A loop tyrosine sits among nonpolar side chains at the chosen site on a Gag-pol polyprotein sequence from the zebra mussel, Dreissena polymorpha. Nearby runs a helix with both acidic and basic groups.

Target sequence: MIREVTTNDQIKLSTRIPTLPSFDGKNFEEWKLEAVCMMRTGLYSDYAVSQAIRNSLKGDTRRILLTIKPSESAEEFIAKMTEKFGEMKSGERIV

Starting design, an 82-residue minibinder: SNDERREKRIFKRHLKSAAKFLKKVKNPKAQKVAKKVEKVIKKVENGKASIDELEKAAKMARKALAKYGSPEDWDEFLDEFQ

Predicted starting complex, target first:
């Protein structure tokens, strides 16, 4: 494990993990709006938003974690969530 | 639009939590920022704030939290989110 950015000398708390509503596969649009808004506030570090997303996944939705690379940003994580669970308005595929 | 209205409500929730925390920071400048954030929150409630104003208020709140917050204040803030 990385030494975590949290120590007794940690001055800023941008890495604390906030809470997103649970995502069970059925509420993606509501969940996405919550995640995007949390990210856009800038109140939370990229790591904190990514961990909040991970913590919010329930049941089979957790399988998406197998596709998420450690280097991916919270925005990229949300994009992969959208590809898998969202309505693909312009991304329709046939095969 | 409906999506924009929902977005503003969610953003407002986070700003309310940040303002509440800033009011607990024992620093007058942090408390002034909290009052400015609360004014933006009221503009949202009256239908008069843009998303850009919300983002500006959030950046101001983050800077104040980073500059004036103590570790104990941060722990209390995040416990309220739990």
């Amino acid at each position: 494990m990385i030494r975590e950015v949290t120590t007794n000398d940690q001055i800023k708390l941008s890495t604390r993990i906030p809470t997103l509503p649970s995502f069970d596969g059925k509420n993606f649009e509501e969940w996405k709006l919550e995640a995007v808004c949390m990210m856009r506030t800038g109140l939370y570090s990229d790591y904190a938003v990514s961990q909040a997303i991970r913590n919010s996944l329930k049941g089979d939705t957790r399988r998406i974690l197998l596709t998420i690379k450690p280097s991916e940003s919270a925005e990229e994580f949300i994009a992969k969530m959208t590809e898998k669970f969202g309505e693909m308005k312009s991304g329709e595929r046939i095969v | 639009s409906n999506d924009e209205r929902r977005e503003k409500r969610i953003f407002k929730r986070h700003l309310k939590s940040a303002a509440k925390f800033l009011k607990k920071v024992k620093n007058p400048k942090a408390q002034k920022v909290a009052k400015k954030v609360e004014k933006v929150i009221k503009k949202v409630e009256n239908g008069k704030a843009s998303i850009d104003e919300l983002e500006k208020a959030a950046k101001m709140a983050r800077k104040a939290l980073a500059k004036y917050g103590s570790p104990e204040d941060w722990d209390e803030f995040l416990d309220e989110f739990q």

All structures and outcomes here are computed predictions, untested by experiment. Each candidate makes replacements in the parent, the best design so far, and is compared with it.

## Candidate 1: positions 14, 67 and 75

The binder receives His14→Thr, Lys67→Asp and Asp75→Glu. His14 packs against target Met38, Thr41 and Tyr44, hydrogen bonding to that tyrosine. Lys67 has no stable contact, and Asp75 grazes target Leu13 and Arg16.

In this variant, predicted recognition of the target is far poorer, and the parent stays. No reliable bound arrangement emerges. Threonine may be too short to fill the histidine's place, but the three effects cannot be separated.

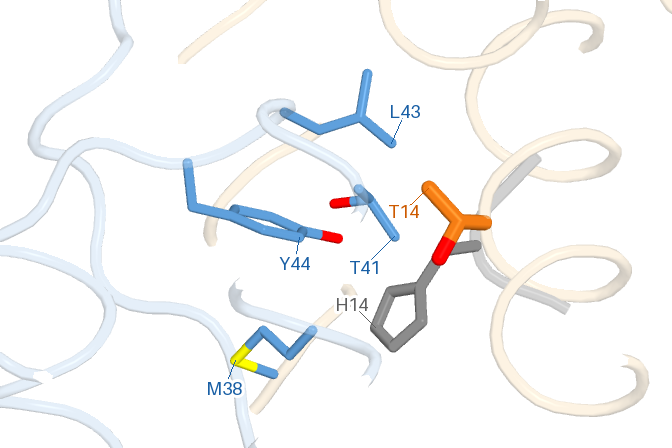
His14→Thr laid onto the parent's pose near target Met38, Thr41 and Tyr44, with the old side chain gray, the new one orange and target residues blue. In every panel, a dashed line is a polar contact in that particular model; the text goes by what most predictions agree on, which may be fewer bonds.

## Candidate 2: positions 4, 7 and 66

Next come Glu4→Asp, Glu7→Met and Ala66→Gln. Of the old residues, only Glu7 engages the target, touching Cys37 and forming a salt bridge with Arg40.

The model suggests that these replacements leave affinity higher than before, and all three carry forward. Met7 gives up the salt bridge but lies against target Leu33 and Cys37, while binder Asp3 also reaches Leu33. Methionine plausibly suits this nonpolar patch, although Asp4 and Gln66 could contribute without steady contacts.

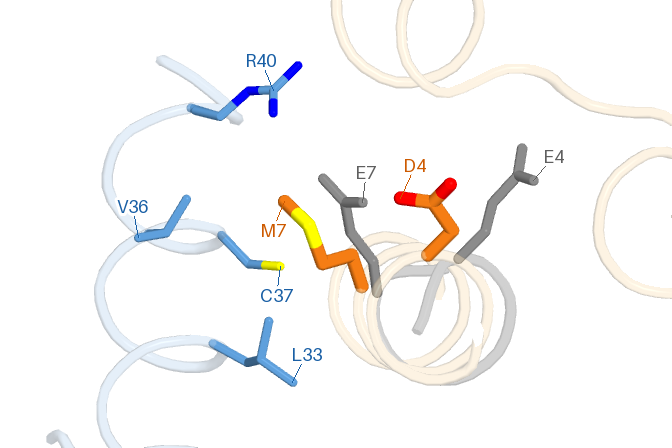
Glu7→Met and Glu4→Asp, with target Leu33, Cys37 and Arg40.

## Candidate 3: positions 6, 10 and 78

This candidate combines Arg6→Leu, Ile10→Phe and Leu78→Tyr. Arg6 pairs with target Glu30 and touches Leu33. Ile10 rests on target Leu33, Glu34 and Cys37, and Leu78 on Arg16 and Tyr44.

With these introduced, binding is expected to weaken sharply, so none is kept. Leu6 loses the salt bridge, Phe10 retains the same neighbors, and binder Met7 leaves target Leu33. Tyr78 adds contacts with target Ser14 and Pro18 and a hydrogen bond to the Leu43 backbone. Extra contacts need not mean better fit: the rings may be too bulky.

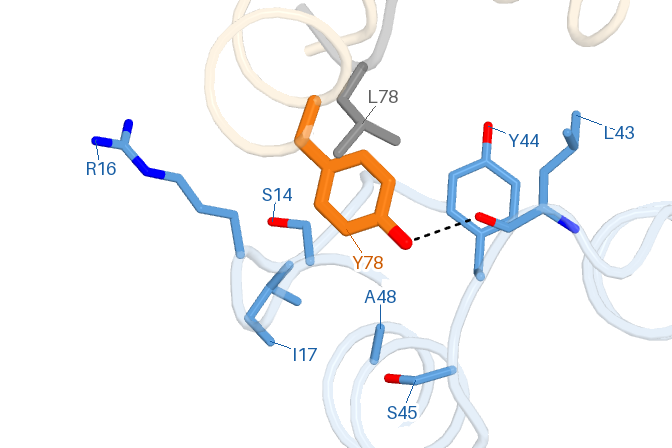
Leu78→Tyr among target Ser14, Arg16, Leu43 and Tyr44.

## Candidate 4: position 58

Consider Ala58→Val, at a helix 3 position that rests on target Thr41.

Relative to the parent, predicted affinity is greatly lowered, and alanine stays. Val58 still touches the threonine, but binder Leu78 loses target Tyr44, and binder Gln82 loses its hydrogen bond to the target Ile17 backbone. In this setting, the branched side chain may nudge the binder out of register.

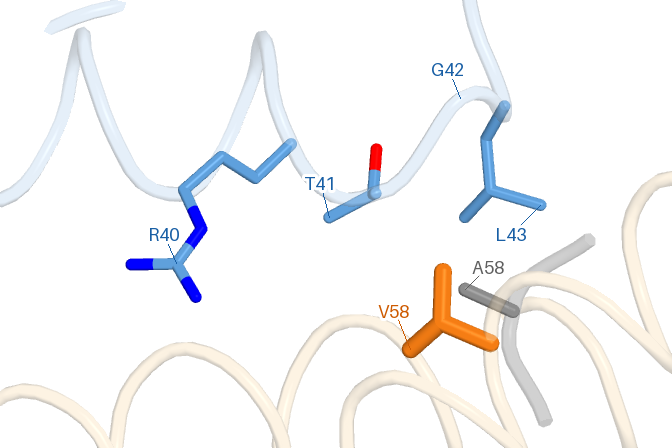
Ala58→Val beside target Arg40, Thr41 and Leu43.

## Candidate 5: positions 10, 14, 62 and 78

Here the replacements are Ile10→Leu, His14→Met, Arg62→Asn and Leu78→Trp. Ile10 covers target Leu33, Glu34 and Cys37, while His14 meets Met38, Thr41 and Tyr44. Arg62 touches target Gly42 and Leu43, hydrogen bonding to the glycine backbone, and Leu78 contacts Arg16 and Tyr44.

The set is instructive because it severely impairs modelled binding, and it is dropped. No convincing complex forms. Reshaping four contacts together may disrupt the fit, with no single cause identifiable.

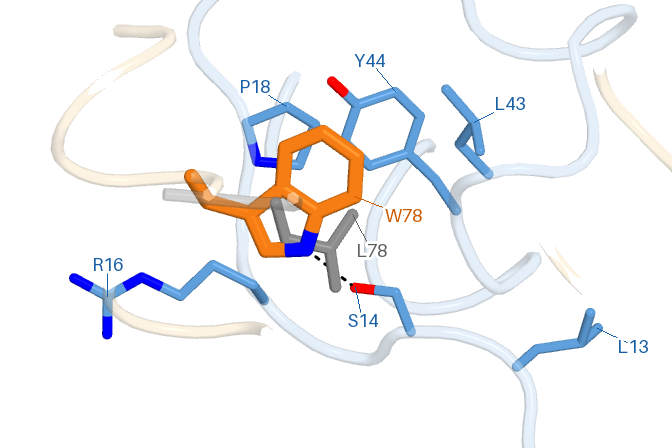
Leu78→Trp with target Leu13, Arg16 and Tyr44.

## Candidate 6: position 2

Asn2→Arg changes a residue at the start of helix 1 that has no lasting target contact.

In the Asn2→Arg variant, predicted recognition is better, and it becomes the parent. Arg2 makes no steady contact either, and binder Gln82 loses its hydrogen bond to target Ile17, so contacts do not explain the gain. Longer-range attraction to target glutamates is one possibility.

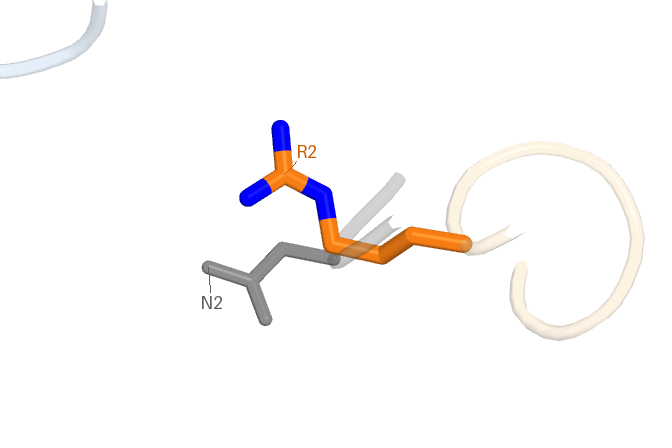
Asn2→Arg, with no target residue close enough to draw.

## Candidate 7: position 58

Ala58→Val is now applied to the parent carrying Arg2, again changing the alanine against target Thr41.

The model suggests that this leaves affinity far lower than before, and the parent is retained. Valine keeps the Thr41 contact, but the binder shifts on the target, consistent with there being little spare room in this arrangement.

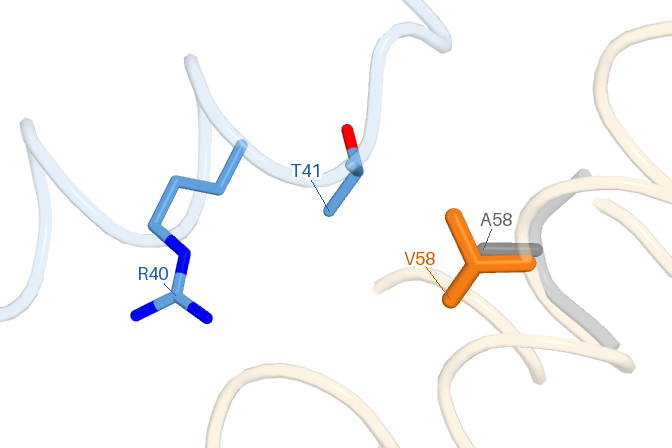
Ala58→Val near target Arg40 and Thr41, with the old binder laid onto the new pose.

## Candidate 8: position 15

Leu15→Ala shortens a helix 1 residue with no stable target contact.

If it is introduced, binding is predicted to weaken greatly, so leucine remains. Ala15 makes no steady contact, although binder Glu55 now packs against target Arg40, and binder Trp74 and Phe77 against Leu43. Those gains do not account for the loss. Leu15 may instead support the binder's own fold.

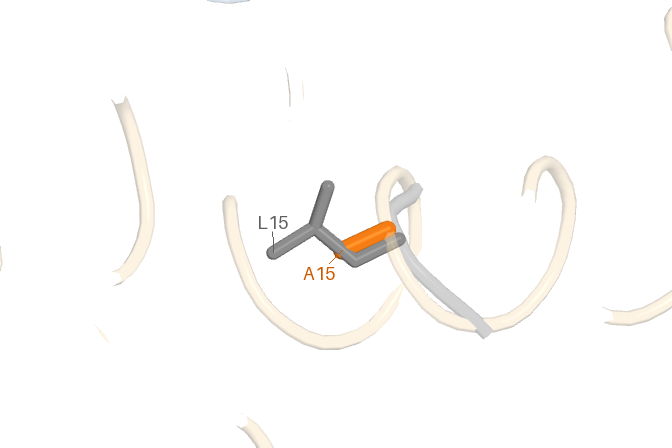
Leu15→Ala, with the old binder laid onto the new pose and no target residue close enough to draw.

## Candidate 9: position 62

Consider Arg62→Val. In this parent, the arginine lies against target Gly42.

Predicted affinity is lowered, and the replacement is set aside. Val62 touches target Leu13, Gly42 and Leu43, a seemingly suitable nonpolar setting. The contacts offer no clear reason for the decline.

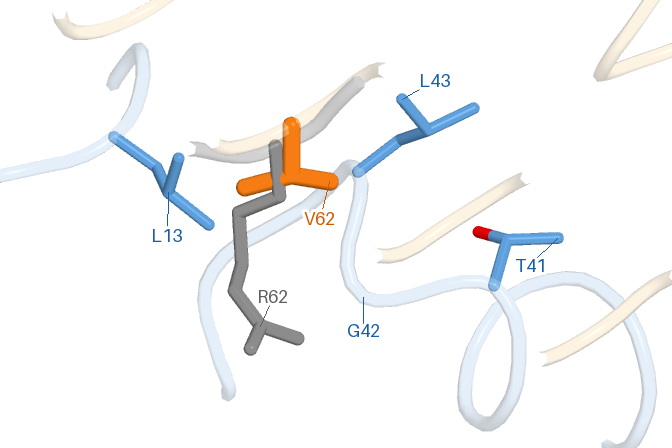
Arg62→Val beside target Leu13, Gly42 and Leu43.

## Candidate 10: positions 14 and 58

His14→Tyr is paired with Ala58→Val. The histidine touches target Met38, Thr41 and Tyr44, with a hydrogen bond to the last, and the alanine also meets Thr41.

The pair deserves attention because it improves modelled binding, and both carry forward. The binder repositions, with Tyr14 on target Thr41 and Leu43, and Val58 on Thr41. Binder Glu55 packs against target Arg40, and binder Asp75 forms a salt bridge with Arg16. Binder Trp74 gains target Leu43 as Ala18 loses it.

Valine alone did poorly in this same parent, so tyrosine appears to permit an arrangement that accommodates it. Tyrosine alone is untested.

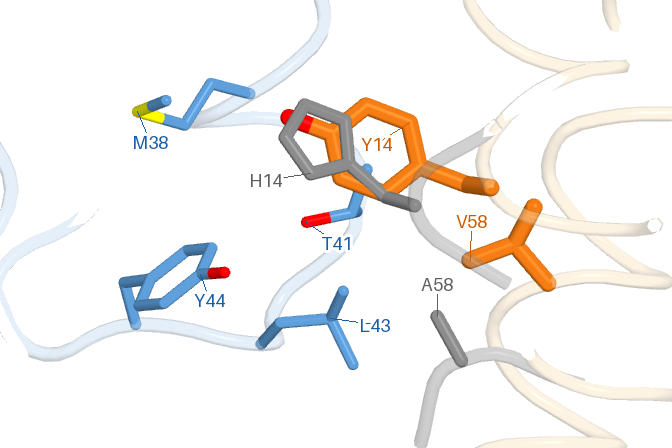
His14→Tyr and Ala58→Val around target Met38, Thr41, Leu43 and Tyr44.

## Candidate 11: positions 7, 55 and 78

The binder receives Met7→Phe, Glu55→Leu and Leu78→Asp. Met7 covers target Leu33 and Cys37, Glu55 forms a salt bridge with Arg40, and Leu78 rests on Arg16 and Tyr44.

In this variant, predicted recognition is much poorer, and the parent stands. The binder finds no dependable placement. Removing a charge pair and putting a charge into a packing position could both hurt, as could the rigid ring at position 7.

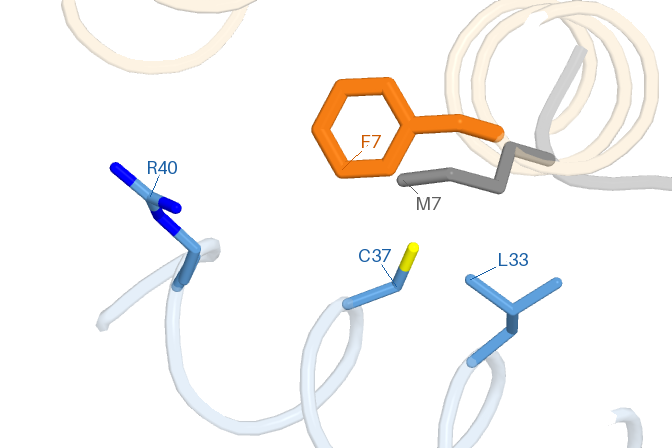
Met7→Phe near target Leu33, Cys37 and Arg40.

## Candidate 12: position 78

Leu78→Gly removes the side chain lying against target Arg16 and Tyr44.

The model suggests that this leaves affinity far lower, so Leu78 stays. Glycine only grazes target Tyr44, and binder Asp75 stops packing against Arg16. New contacts from binder Val58 to target Leu43 and from Trp74 to Leu13 do not compensate. The likely cost is lost packing, perhaps compounded by glycine loosening helix 4.

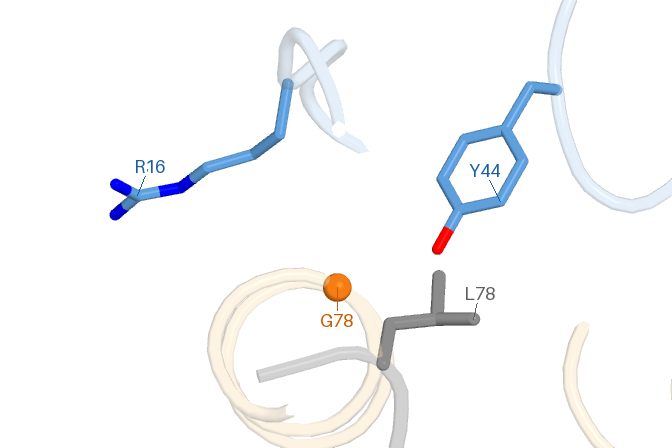
Leu78→Gly beside target Arg16 and Tyr44.

## Candidate 13: positions 3, 6, 62 and 77

This candidate carries Asp3→Glu, Arg6→Ile, Arg62→Val and Phe77→Val. Asp3 and Arg6 touch target Leu33, with Arg6 also pairing with Glu30. Arg62 and Phe77 both contact target Leu43.

With these introduced, binding is expected to stay about the same, and the parent is kept. Glu3 and Ile6 touch target Leu33 and Val62 meets Leu43, which Val77 only brushes. Binder Tyr14 gains target Met38, and Gln66 hydrogen bonds to the Gly42 backbone. These gains may offset losing the Glu30 salt bridge and the backbone hydrogen bond between binder Phe81 and target Thr19.

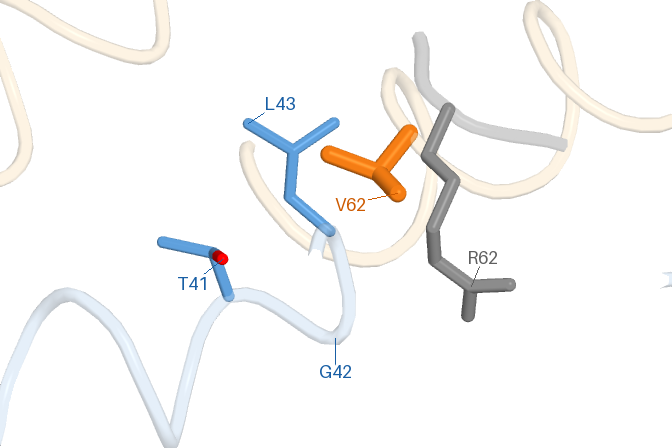
Arg62→Val near target Thr41, Gly42 and Leu43.

## Candidate 14: positions 6, 55, 78 and 79

Consider Arg6→Lys, Glu55→Gln, Leu78→Phe and Asp79→Ser. Arg6, Glu55 and Asp79 form salt bridges with target Glu30, Arg40 and Arg16, respectively, while Leu78 packs against Arg16 and Tyr44.

Predicted affinity is steeply lowered, and all four are discarded. No trustworthy bound structure results. Two acidic partners for target arginines disappear as position 78 grows, and either change could be responsible.

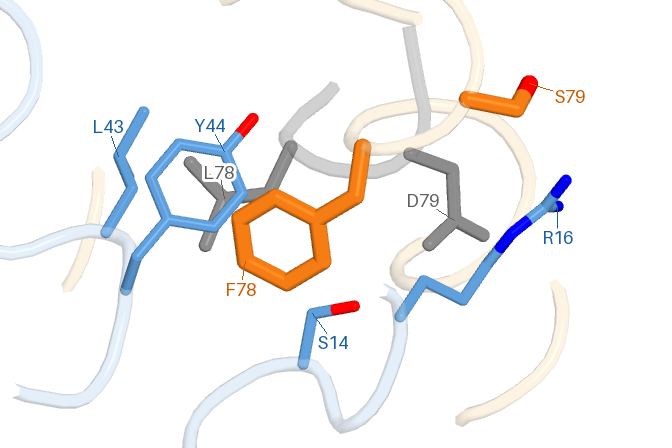
Leu78→Phe and Asp79→Ser with target Ser14, Arg16 and Tyr44.

## Candidate 15: positions 6, 52, 75 and 77

The replacements are Arg6→Glu, Asp52→Phe, Asp75→Glu and Phe77→His. Arg6 pairs with target Glu30 and touches Leu33, and Asp52 skims Arg40. Asp75 pairs with target Arg16, and Phe77 rests on Leu43.

This combination is informative because it strongly impairs predicted binding, leaving the parent in place. The model cannot settle on a complex. Glu6 could repel target Glu30, and polar histidine may suit Leu43 poorly, but neither is tested alone.

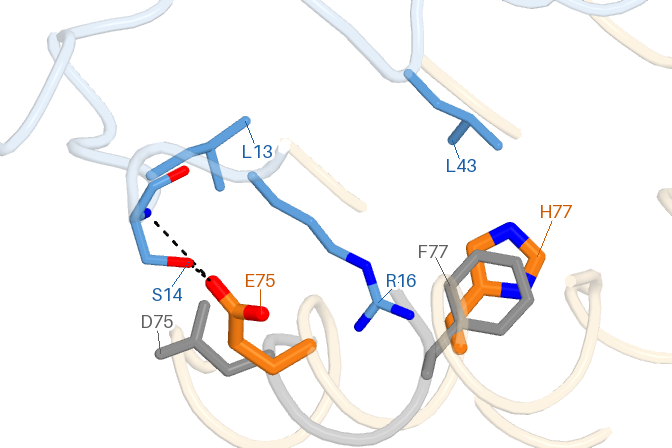
Asp75→Glu and Phe77→His near target Leu13, Arg16 and Leu43.

## Candidate 16: positions 6, 32, 62 and 81

The binder receives Arg6→Ile, Lys32→Arg, Arg62→Ala and Phe81→Leu. Arg6 touches target Leu33 and pairs with Glu30, while Lys32 has no steady contact. Arg62 meets target Leu43, and Phe81 shares a backbone hydrogen bond with Thr19.

In this variant, predicted recognition is better, and all four are adopted. Ile6 packs against target Glu30 and Leu33, and Arg32 has no regular partner. Ala62 grazes target Ile11 and Leu43, while Leu81 brushes Leu43 and Tyr44. Binder Asp75 stops packing against target Arg16, but binder Lys63 gains Ile11 and a salt bridge with Asp9. Shrinking position 62 may let that loop approach, though credit belongs to the group.

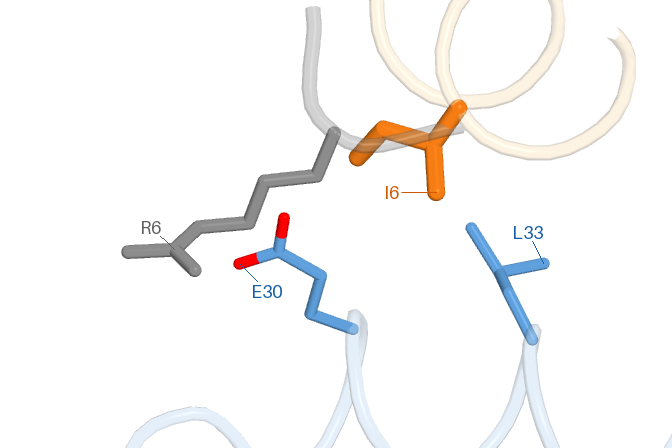
Arg6→Ile beside target Glu30 and Leu33.

## What the predictions favor

Candidate 16 is the best design overall, with a confidently modelled interface and predicted binding far better than the start.

Final design: SRDDRIMKRIFKRYLKSAAKFLKKVKNPKAQRVAKKVEKVIKKVENGKASIDELEKAVKMAAKALQKYGSPEDWDEFLDELQ

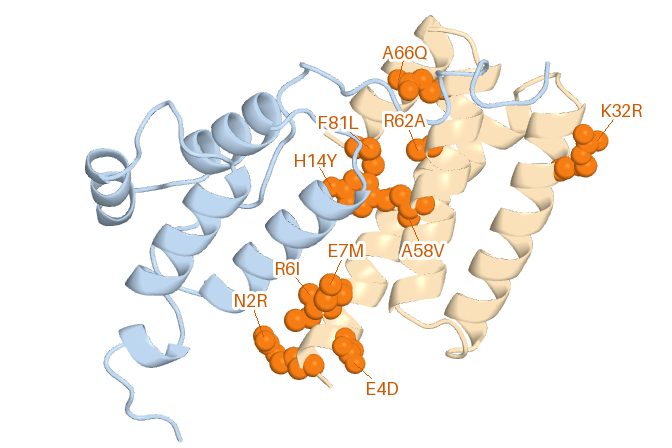
The final complex, with the target pale blue, the binder pale orange and side chains that differ from the start as orange spheres.

The predictions favor nonpolar side chains along the target helix: binder Ile6, Met7, Ile10 and Phe11 together cover target Leu33, Cys37 and Thr41. Binder Tyr14 and Val58 suit target Thr41 as a pair, while Trp74 and Phe77 cover Leu43. Against target Arg16 and Tyr44, leucine is the preferred residue at binder position 78. Every candidate replacing it fares much worse, although only glycine is tested alone.

Complementary charges surround this packing. In the final model, binder Arg2, Arg13 and Lys63 pair with target Glu30, Glu34 and Asp9, while binder Glu55 and Asp79 meet target Arg40 and Arg16.

The results argue against trimming binder Leu15 or Leu78, introducing Val58 while His14 remains, or using valine at position 62 on its own. Removing the acids that face the target arginines also looks risky, though that evidence comes only from combined replacements.